Student: Which surface of the target, a glycosyl hydrolase 108 family protein from Larsenimonas, does this 76-residue minibinder cover?

Target: MSFIETAEDVLNFRERFSADHRNALHWDTGWCGQGRLKGARAGLAAFHHPTLALNRLSDAAVIEIYEREYIRPMALERLSRSVAAFMLDTALGMGRESACRLLENDMCLIGDQGECDDEALINALLFKRLGCLNRSALLSEVRRKEVRRLMRVFDQCCALEGESMLF

Starting binder: MEEIKKVIREVLKAAKRKPTKIEIIKDFRKKFRLDPNFQVYIAYVTTDDGIYYFIIVRYEEDGKVYYDVNARKVAS

The two are predicted to dock like this:
Amino acid sequence: MSFIETAEDVLNFRERFSADHRNALHWDTGWCGQGRLKGARAGLAAFHHPTLALNRLSDAAVIEIYEREYIRPMALERLSRSVAAFMLDTALGMGRESACRLLENDMCLIGDQGECDDEALINALLFKRLGCLNRSALLSEVRRKEVRRLMRVFDQCCALEGESMLF
Amino acid sequence: MEEIKKVIREVLKAAKRKPTKIEIIKDFRKKFRLDPNFQVYIAYVTTDDGIYYFIIVRYEEDGKVYYDVNARKVAS
Repeated sequence: MSFIETAEDVLNFRERFSADHRNALHWDTGWCGQGRLKGARAGLAAFHHPTLALNRLSDAAVIEIYEREYIRPMALERLSRSVAAFMLDTALGMGRESACRLLENDMCLIGDQGECDDEALINALLFKRLGCLNRSALLSEVRRKEVRRLMRVFDQCCALEGESMLF
Repeated sequence: MEEIKKVIREVLKAAKRKPTKIEIIKDFRKKFRLDPNFQVYIAYVTTDDGIYYFIIVRYEEDGKVYYDVNARKVAS
């Protein structure tokens, strides 16, 4: 699995399926270029990257950061394209350690005891993310938007291995 | 459960597929302890084009019901 393909897939999801306007990049003064950059771009928080001009990075630079800070440390290259992309999106939303903890849990919660395949794995990850949203302190409207985004991302990730036949 | 089957039929109709059997296999409400207005269903659906795996998220807000549906063909 190509690191570049996974990073490109997720950058595309993040650009098309914005989750929360309040996380968008903005200047704390309200005036472009004045003060400190706040928020995030494509899941990259300004707080975590204070020396980067996130608002001015090329897509290639964002992809390089995804590879360096997420894909390689999480060893996502060992996963299928669909699972790798879904895990990267998960990590950008909740952090690398939390995302890896979800992956380490018993992935056969739905099926019989024994081995899990990639389909069972991505389904289990989806159900855990839905559980996280259910437990969140979000307002009902915000939670609905987050669930809608999550389902769209999930559908796109599944389509990476084969086509979603009905949309 | 008839509500969910109607949703599946409408999705398949829009995709020009004809269901011959709808088998709802899991209802995750208990497992996830979701908000009562937030329910998940899984179904296997036999059609004229093969077998499809459906994941359906149903939620209510302000008395209106919404659905998000993912459907994909089962590899044979």

Tutor: Its sheet lies across target helices, covering a hydrophobic patch edged with charged residues. Every structure and outcome here is computed, not measured. Residues numbered above 100 are the target's; the others we discuss are the binder's.

Student: Arg72, on strand 4, forms a salt bridge with Glu119 and touches Cys158. Could R72Y boost binding?

Tutor: No, it is predicted to reduce binding, so the starting design remains the running best. No reliable pose emerges; losing the positive charge may be the cost.

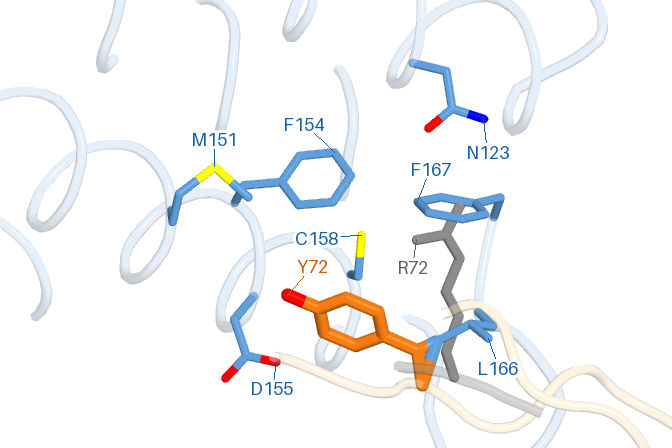
R72Y is shown near Phe154 and Cys158, with the old side chain gray, the new one orange and target residues blue. Throughout, dashed lines are the polar contacts of just the one model drawn; only those that persist from model to model count as bonds in the text.

Student: Helix residue Leu12 has no steady target contact, while Asp68 on strand 4 pairs with Arg148. Predict the outcome of L12F/D68R.

Tutor: Complex formation is predicted to be disfavoured, and the pose is uncertain. Arg68 may repel Arg148, though Phe12 could also disturb the binder's fold.

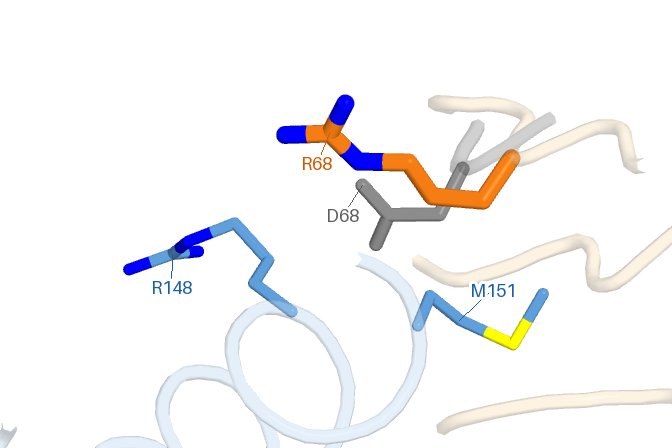
D68R is shown with Arg148 and Met151.

Student: Loop residue Asp35 grazes Asn134. Is binding impaired by D35T/D68L, which also replaces Arg148's partner?

Tutor: No, predicted binding is enhanced, and this becomes the running best. Thr35 hydrogen-bonds to Asn134, while Leu68 rests against Val147, Arg148 and Met151. Hydrophobic packing may outweigh the salt bridge, but either replacement could be responsible.

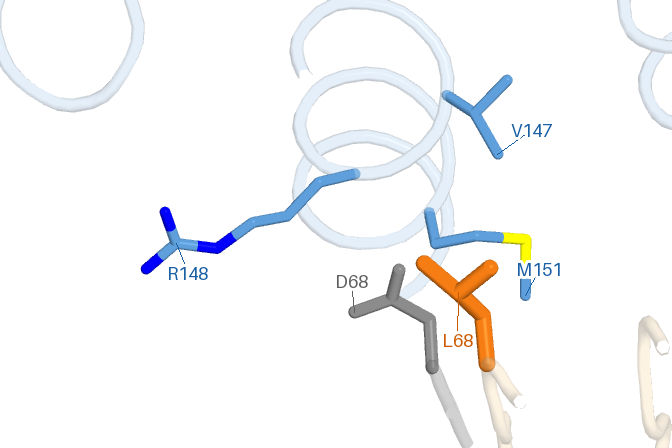
D68L is shown with Val147, Arg148 and Met151.

Student: Tyr53 on strand 3 hydrogen-bonds to Asn123, and Leu68 has the packing just described. Should Y53F/L68I bind worse than the running best?

Tutor: No, it is expected to bind about the same, and is not kept. Phe53 still touches Asn123 and Ile68 keeps leucine's partners, suggesting that both sites tolerate close relatives.

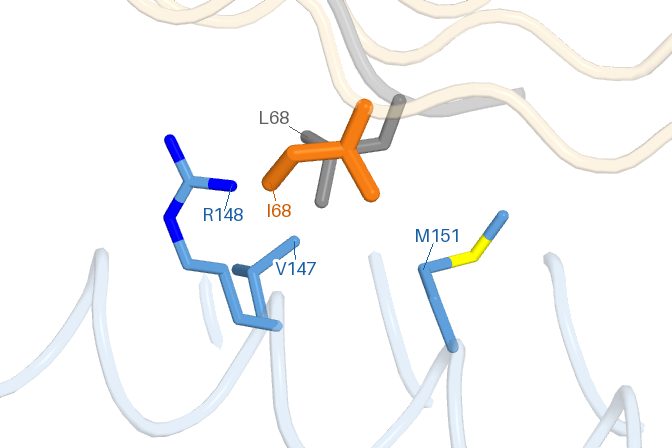
L68I is shown with Val147, Arg148 and Met151.

Student: Loop residue Phe28 touches Phe127, and Lys73 on strand 4 bonds to Ser164 backbone to backbone. Does F28G/K73R retain, exceed or fall short of the running best's binding?

Tutor: It retains it in the prediction and is set aside. Gly28 loses its contact, which seems dispensable, while Arg73 keeps a bond that needs no particular side chain.

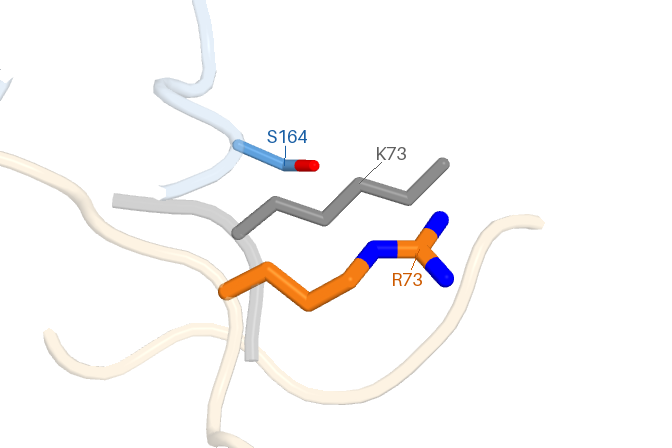
K73R is shown beside Ser164.

Student: Phe38 on strand 2 lies against Leu130, Asn134 and Val147, and Tyr66 on strand 4 against Arg144. Could F38Y/Y66K boost binding?

Tutor: No, predicted binding drops sharply, with no dependable pose. A hydroxyl may suit that largely hydrophobic site poorly, and Lys66 may repel Arg144.

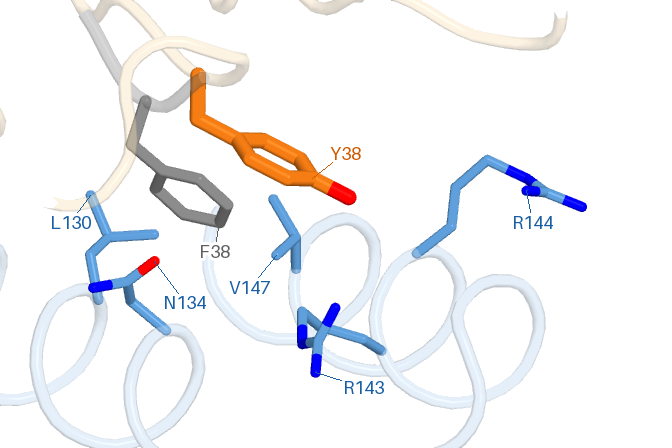
F38Y is shown with Leu130, Asn134 and Val147.

Student: Ile55 on strand 3 contacts Leu126, Phe127 and Phe154, while Leu68 meets Val147, Arg148 and Met151. Predict the outcome of I55P/L68R.

Tutor: Complex formation is predicted to be strongly disfavoured, and the mutant cannot be placed reliably. Proline lacks a backbone NH and probably disrupts the strand, while arginine again brings positive charge near Arg148.

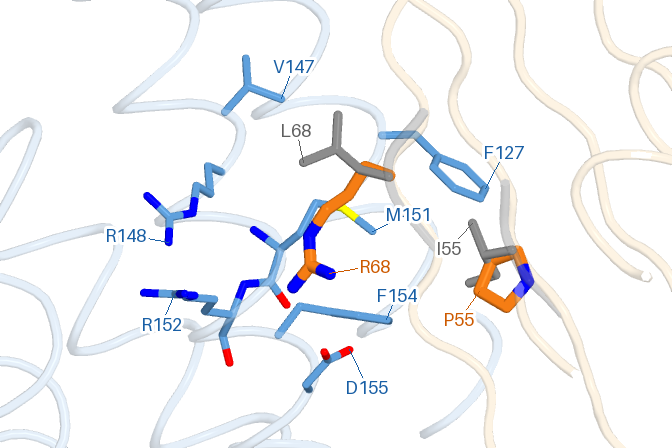
I55P/L68R is laid onto the earlier design's pose, near Phe127, Arg148 and Phe154.

Student: Tyr52 on strand 3 currently touches Leu166. Is binding impaired by Y52W?

Tutor: Not at all; predicted binding is greatly enhanced, giving a new running best. Trp52 lies against Glu163 and Met165. Val69 gains a backbone hydrogen bond with Phe167, and Asn70 bonds to Ser164 and Met165, although packing on Leu166 is lost. The larger ring probably helps seat the target's terminal strand alongside strand 4.

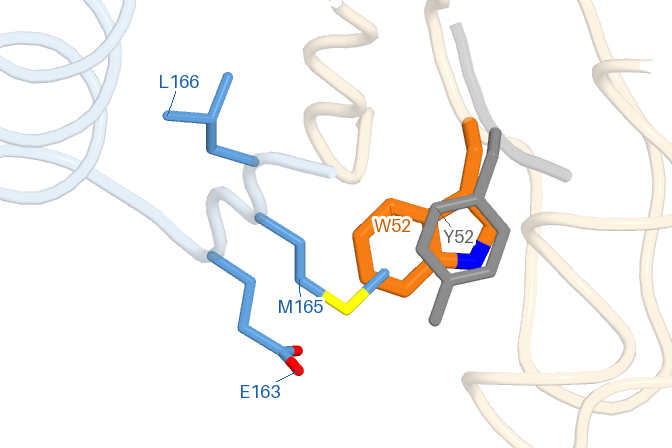
Y52W is shown with Glu163, Met165 and Leu166.

Student: Thr35 now only brushes Asn134. Should T35V bind worse than the running best?

Tutor: Yes, it is expected to bind worse. Val35 does pack against Asn134, so the contacts don't explain the loss; this loop may prefer a polar residue.

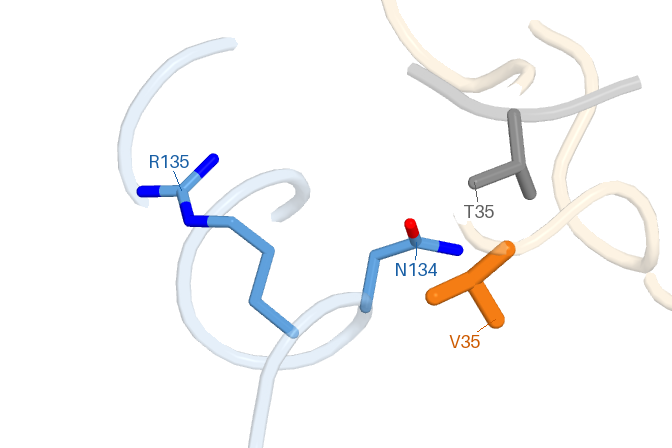
T35V is shown with Asn134 and Arg135.

Student: Helix residue Val11 touches Phe167. Determine how V11A compares with the running best.

Tutor: It retains the predicted binding but is not adopted. Ala11 still reaches Phe167, so a methyl group apparently suffices.

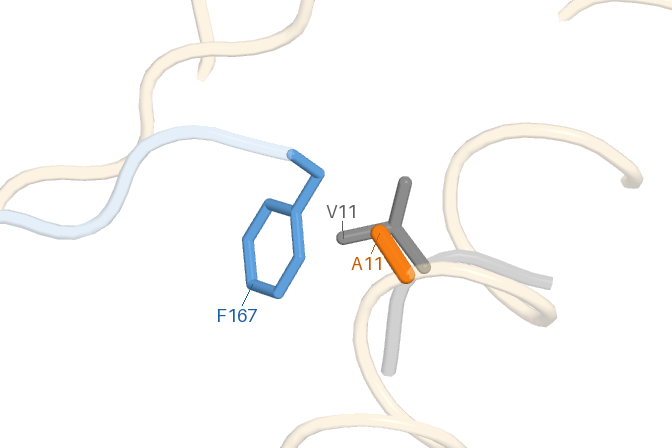
V11A is shown beside Phe167.

Student: Could W52T, replacing the ring against Glu163 and Met165, boost binding?

Tutor: No, modelled binding falls steeply, leaving no trustworthy pose. Threonine is probably too small to support the target's terminal strand.

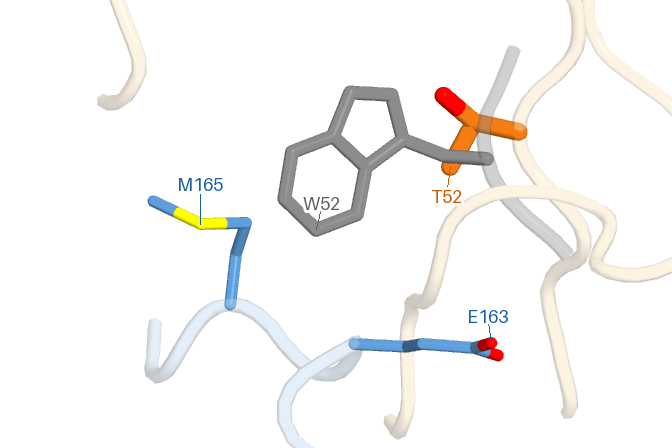
W52T is shown with Glu163 and Met165.

Student: Phe38 still meets Leu130, Asn134 and Val147, and Tyr66 meets Arg144. Predict the outcome of F38H/Y66D.

Tutor: Complex formation is predicted to be disfavoured. Asp66 forms salt bridges with Arg144 and Arg148, and His38 hydrogen-bonds to Asn134. However, His38 loses Val147, Ile42 and Ile55 lose Phe127, and Val69 loses its backbone bond. The new polar contacts apparently cannot compensate.

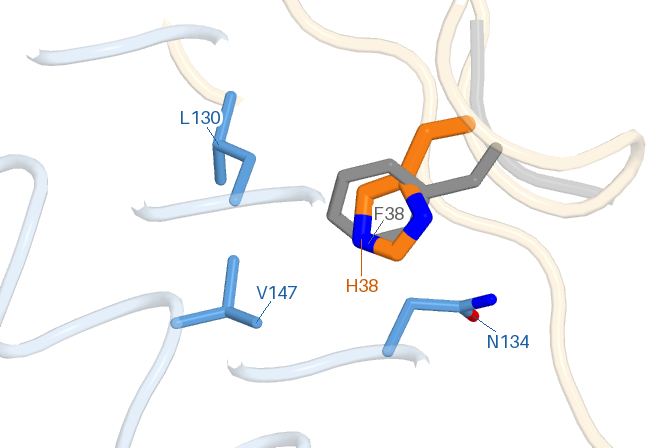
F38H is shown with Leu130, Asn134 and Val147.

Student: Tyr59 on strand 3 rests on Arg144 and Val147. Is binding impaired by Y59F?

Tutor: No, predicted binding is preserved, and the running best stands. Phe59 keeps both contacts, suggesting that the hydroxyl adds little.

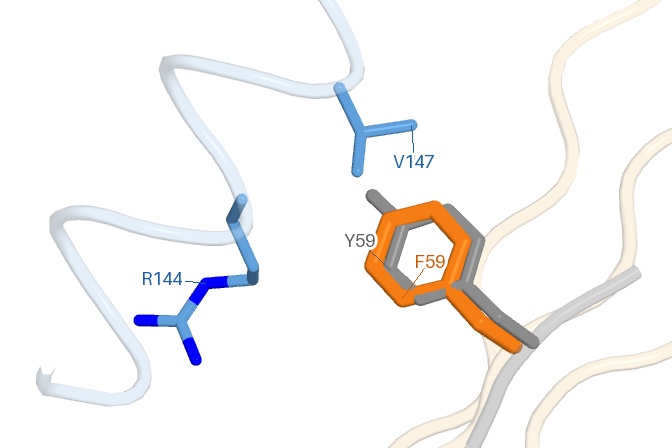
Y59F is shown with Arg144 and Val147.

Student: Loop residues Phe28 and Phe32 both touch Phe127, and Phe32 also meets Lys128. Should F28L/F32Y bind worse than the running best?

Tutor: No, it is expected to bind better, and is carried forward. Those contacts persist, and Tyr32 adds a backbone hydrogen bond to Arg135. The loop may sit more favourably, though neither replacement can be credited alone.

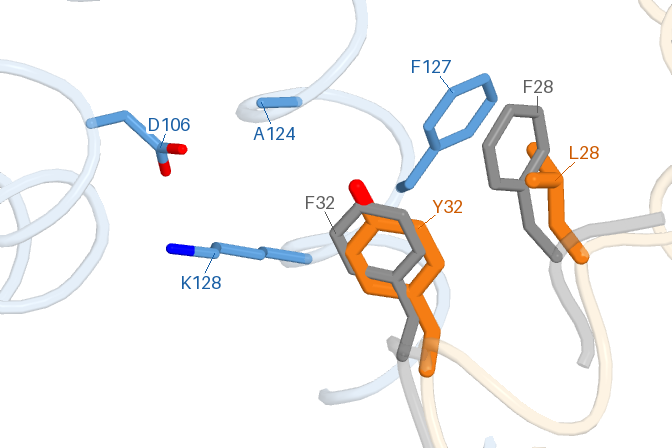
F28L/F32Y is shown with Phe127 and Lys128.

Student: Val69 pairs with Phe167's backbone, while Arg72 now bonds to Asn123 and touches Cys158 and Ser164. Does V69R/R72V retain, exceed or fall short of the running best's binding?

Tutor: It is predicted to fall far short, with no credible pose. Valine lacks arginine's reach and polar tip, and Arg69 might unsettle the strand pairing.

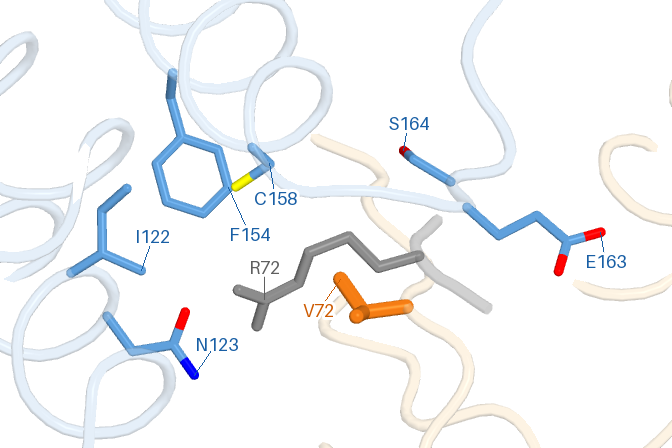
R72V is shown with Asn123, Cys158 and Ser164.

Student: Loop residue Arg17 skims Glu163 and Met165. Asn70 touches Phe154 and bonds to Asp155, Ser164 and Met165. Could R17F/N70S boost binding?

Tutor: No, it is predicted to reduce binding. Phe17 meets Met165, but Ser70 keeps only Phe154 and Asp155, and Val69 loses its backbone bond. Serine may be too short to bridge the target's helix and strand.

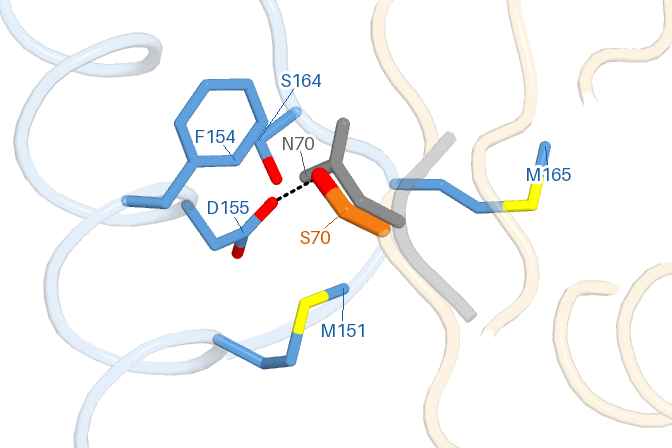
N70S is shown with Phe154, Asp155, Ser164 and Met165.

Student: Loop residue Arg33 lightly contacts Asn134 and Arg135, and Phe38 covers Leu130, Asn134 and Val147. Predict the outcome of R33K/F38H.

Tutor: Complex formation is predicted to be strongly disfavoured. Lys33 only grazes Arg135, and Tyr32 loses its bond there. His38 bonds to Asn134 but leaves Leu130 and Val147, again suggesting that this site prefers a nonpolar ring.

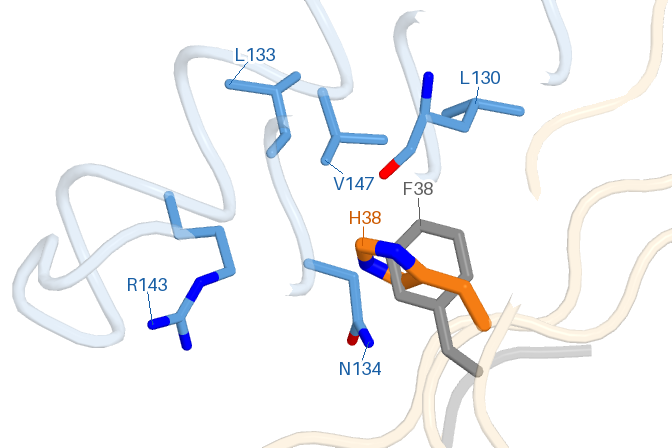
F38H is shown with Leu130, Asn134 and Val147.

Student: Which design is best overall?

Tutor: The one carrying F28L/F32Y/D35T/Y52W/D68L. Its interface is confidently modelled, and it is predicted to bind far better than the start.

Final binder: MEEIKKVIREVLKAAKRKPTKIEIIKDLRKKYRLTPNFQVYIAYVTTDDGIWYFIIVRYEEDGKVYYLVNARKVAS

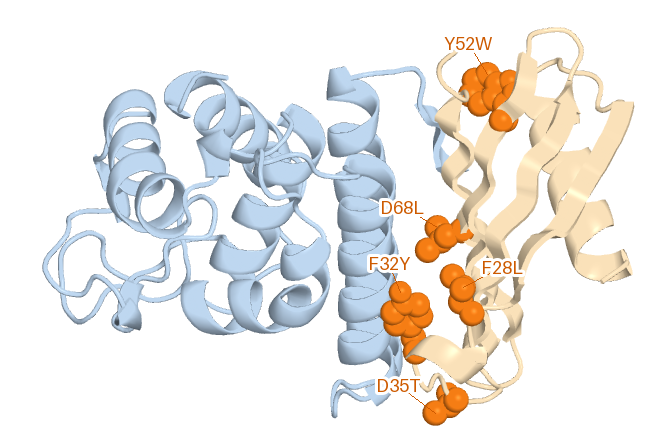
The final complex shows the target in pale blue, the binder in pale orange and the changed side chains as orange spheres.

Student: What does this target want from a binder?

Tutor: The predictions most clearly favour a large aromatic, tryptophan, at 52, against the target's terminal strand, which pairs with the backbone of 69, 71 and 73. They also favour hydrophobic cover for the target's helices: phenylalanine at 38, isoleucine at 55, and leucine or isoleucine at 68. Around these, they favour Thr35, Asn70 and Arg72 as polar partners, and Leu28 together with Tyr32. Positions 11, 53, 59 and 73 tolerate conservative replacements.

They argue against a small residue at 52, valine at 35 and removing Arg72. With less certainty, because the evidence comes from paired replacements, they also argue against polar rings at 38, charges at 66, arginine at 68 or 69, shortening Asn70, and proline within the sheet.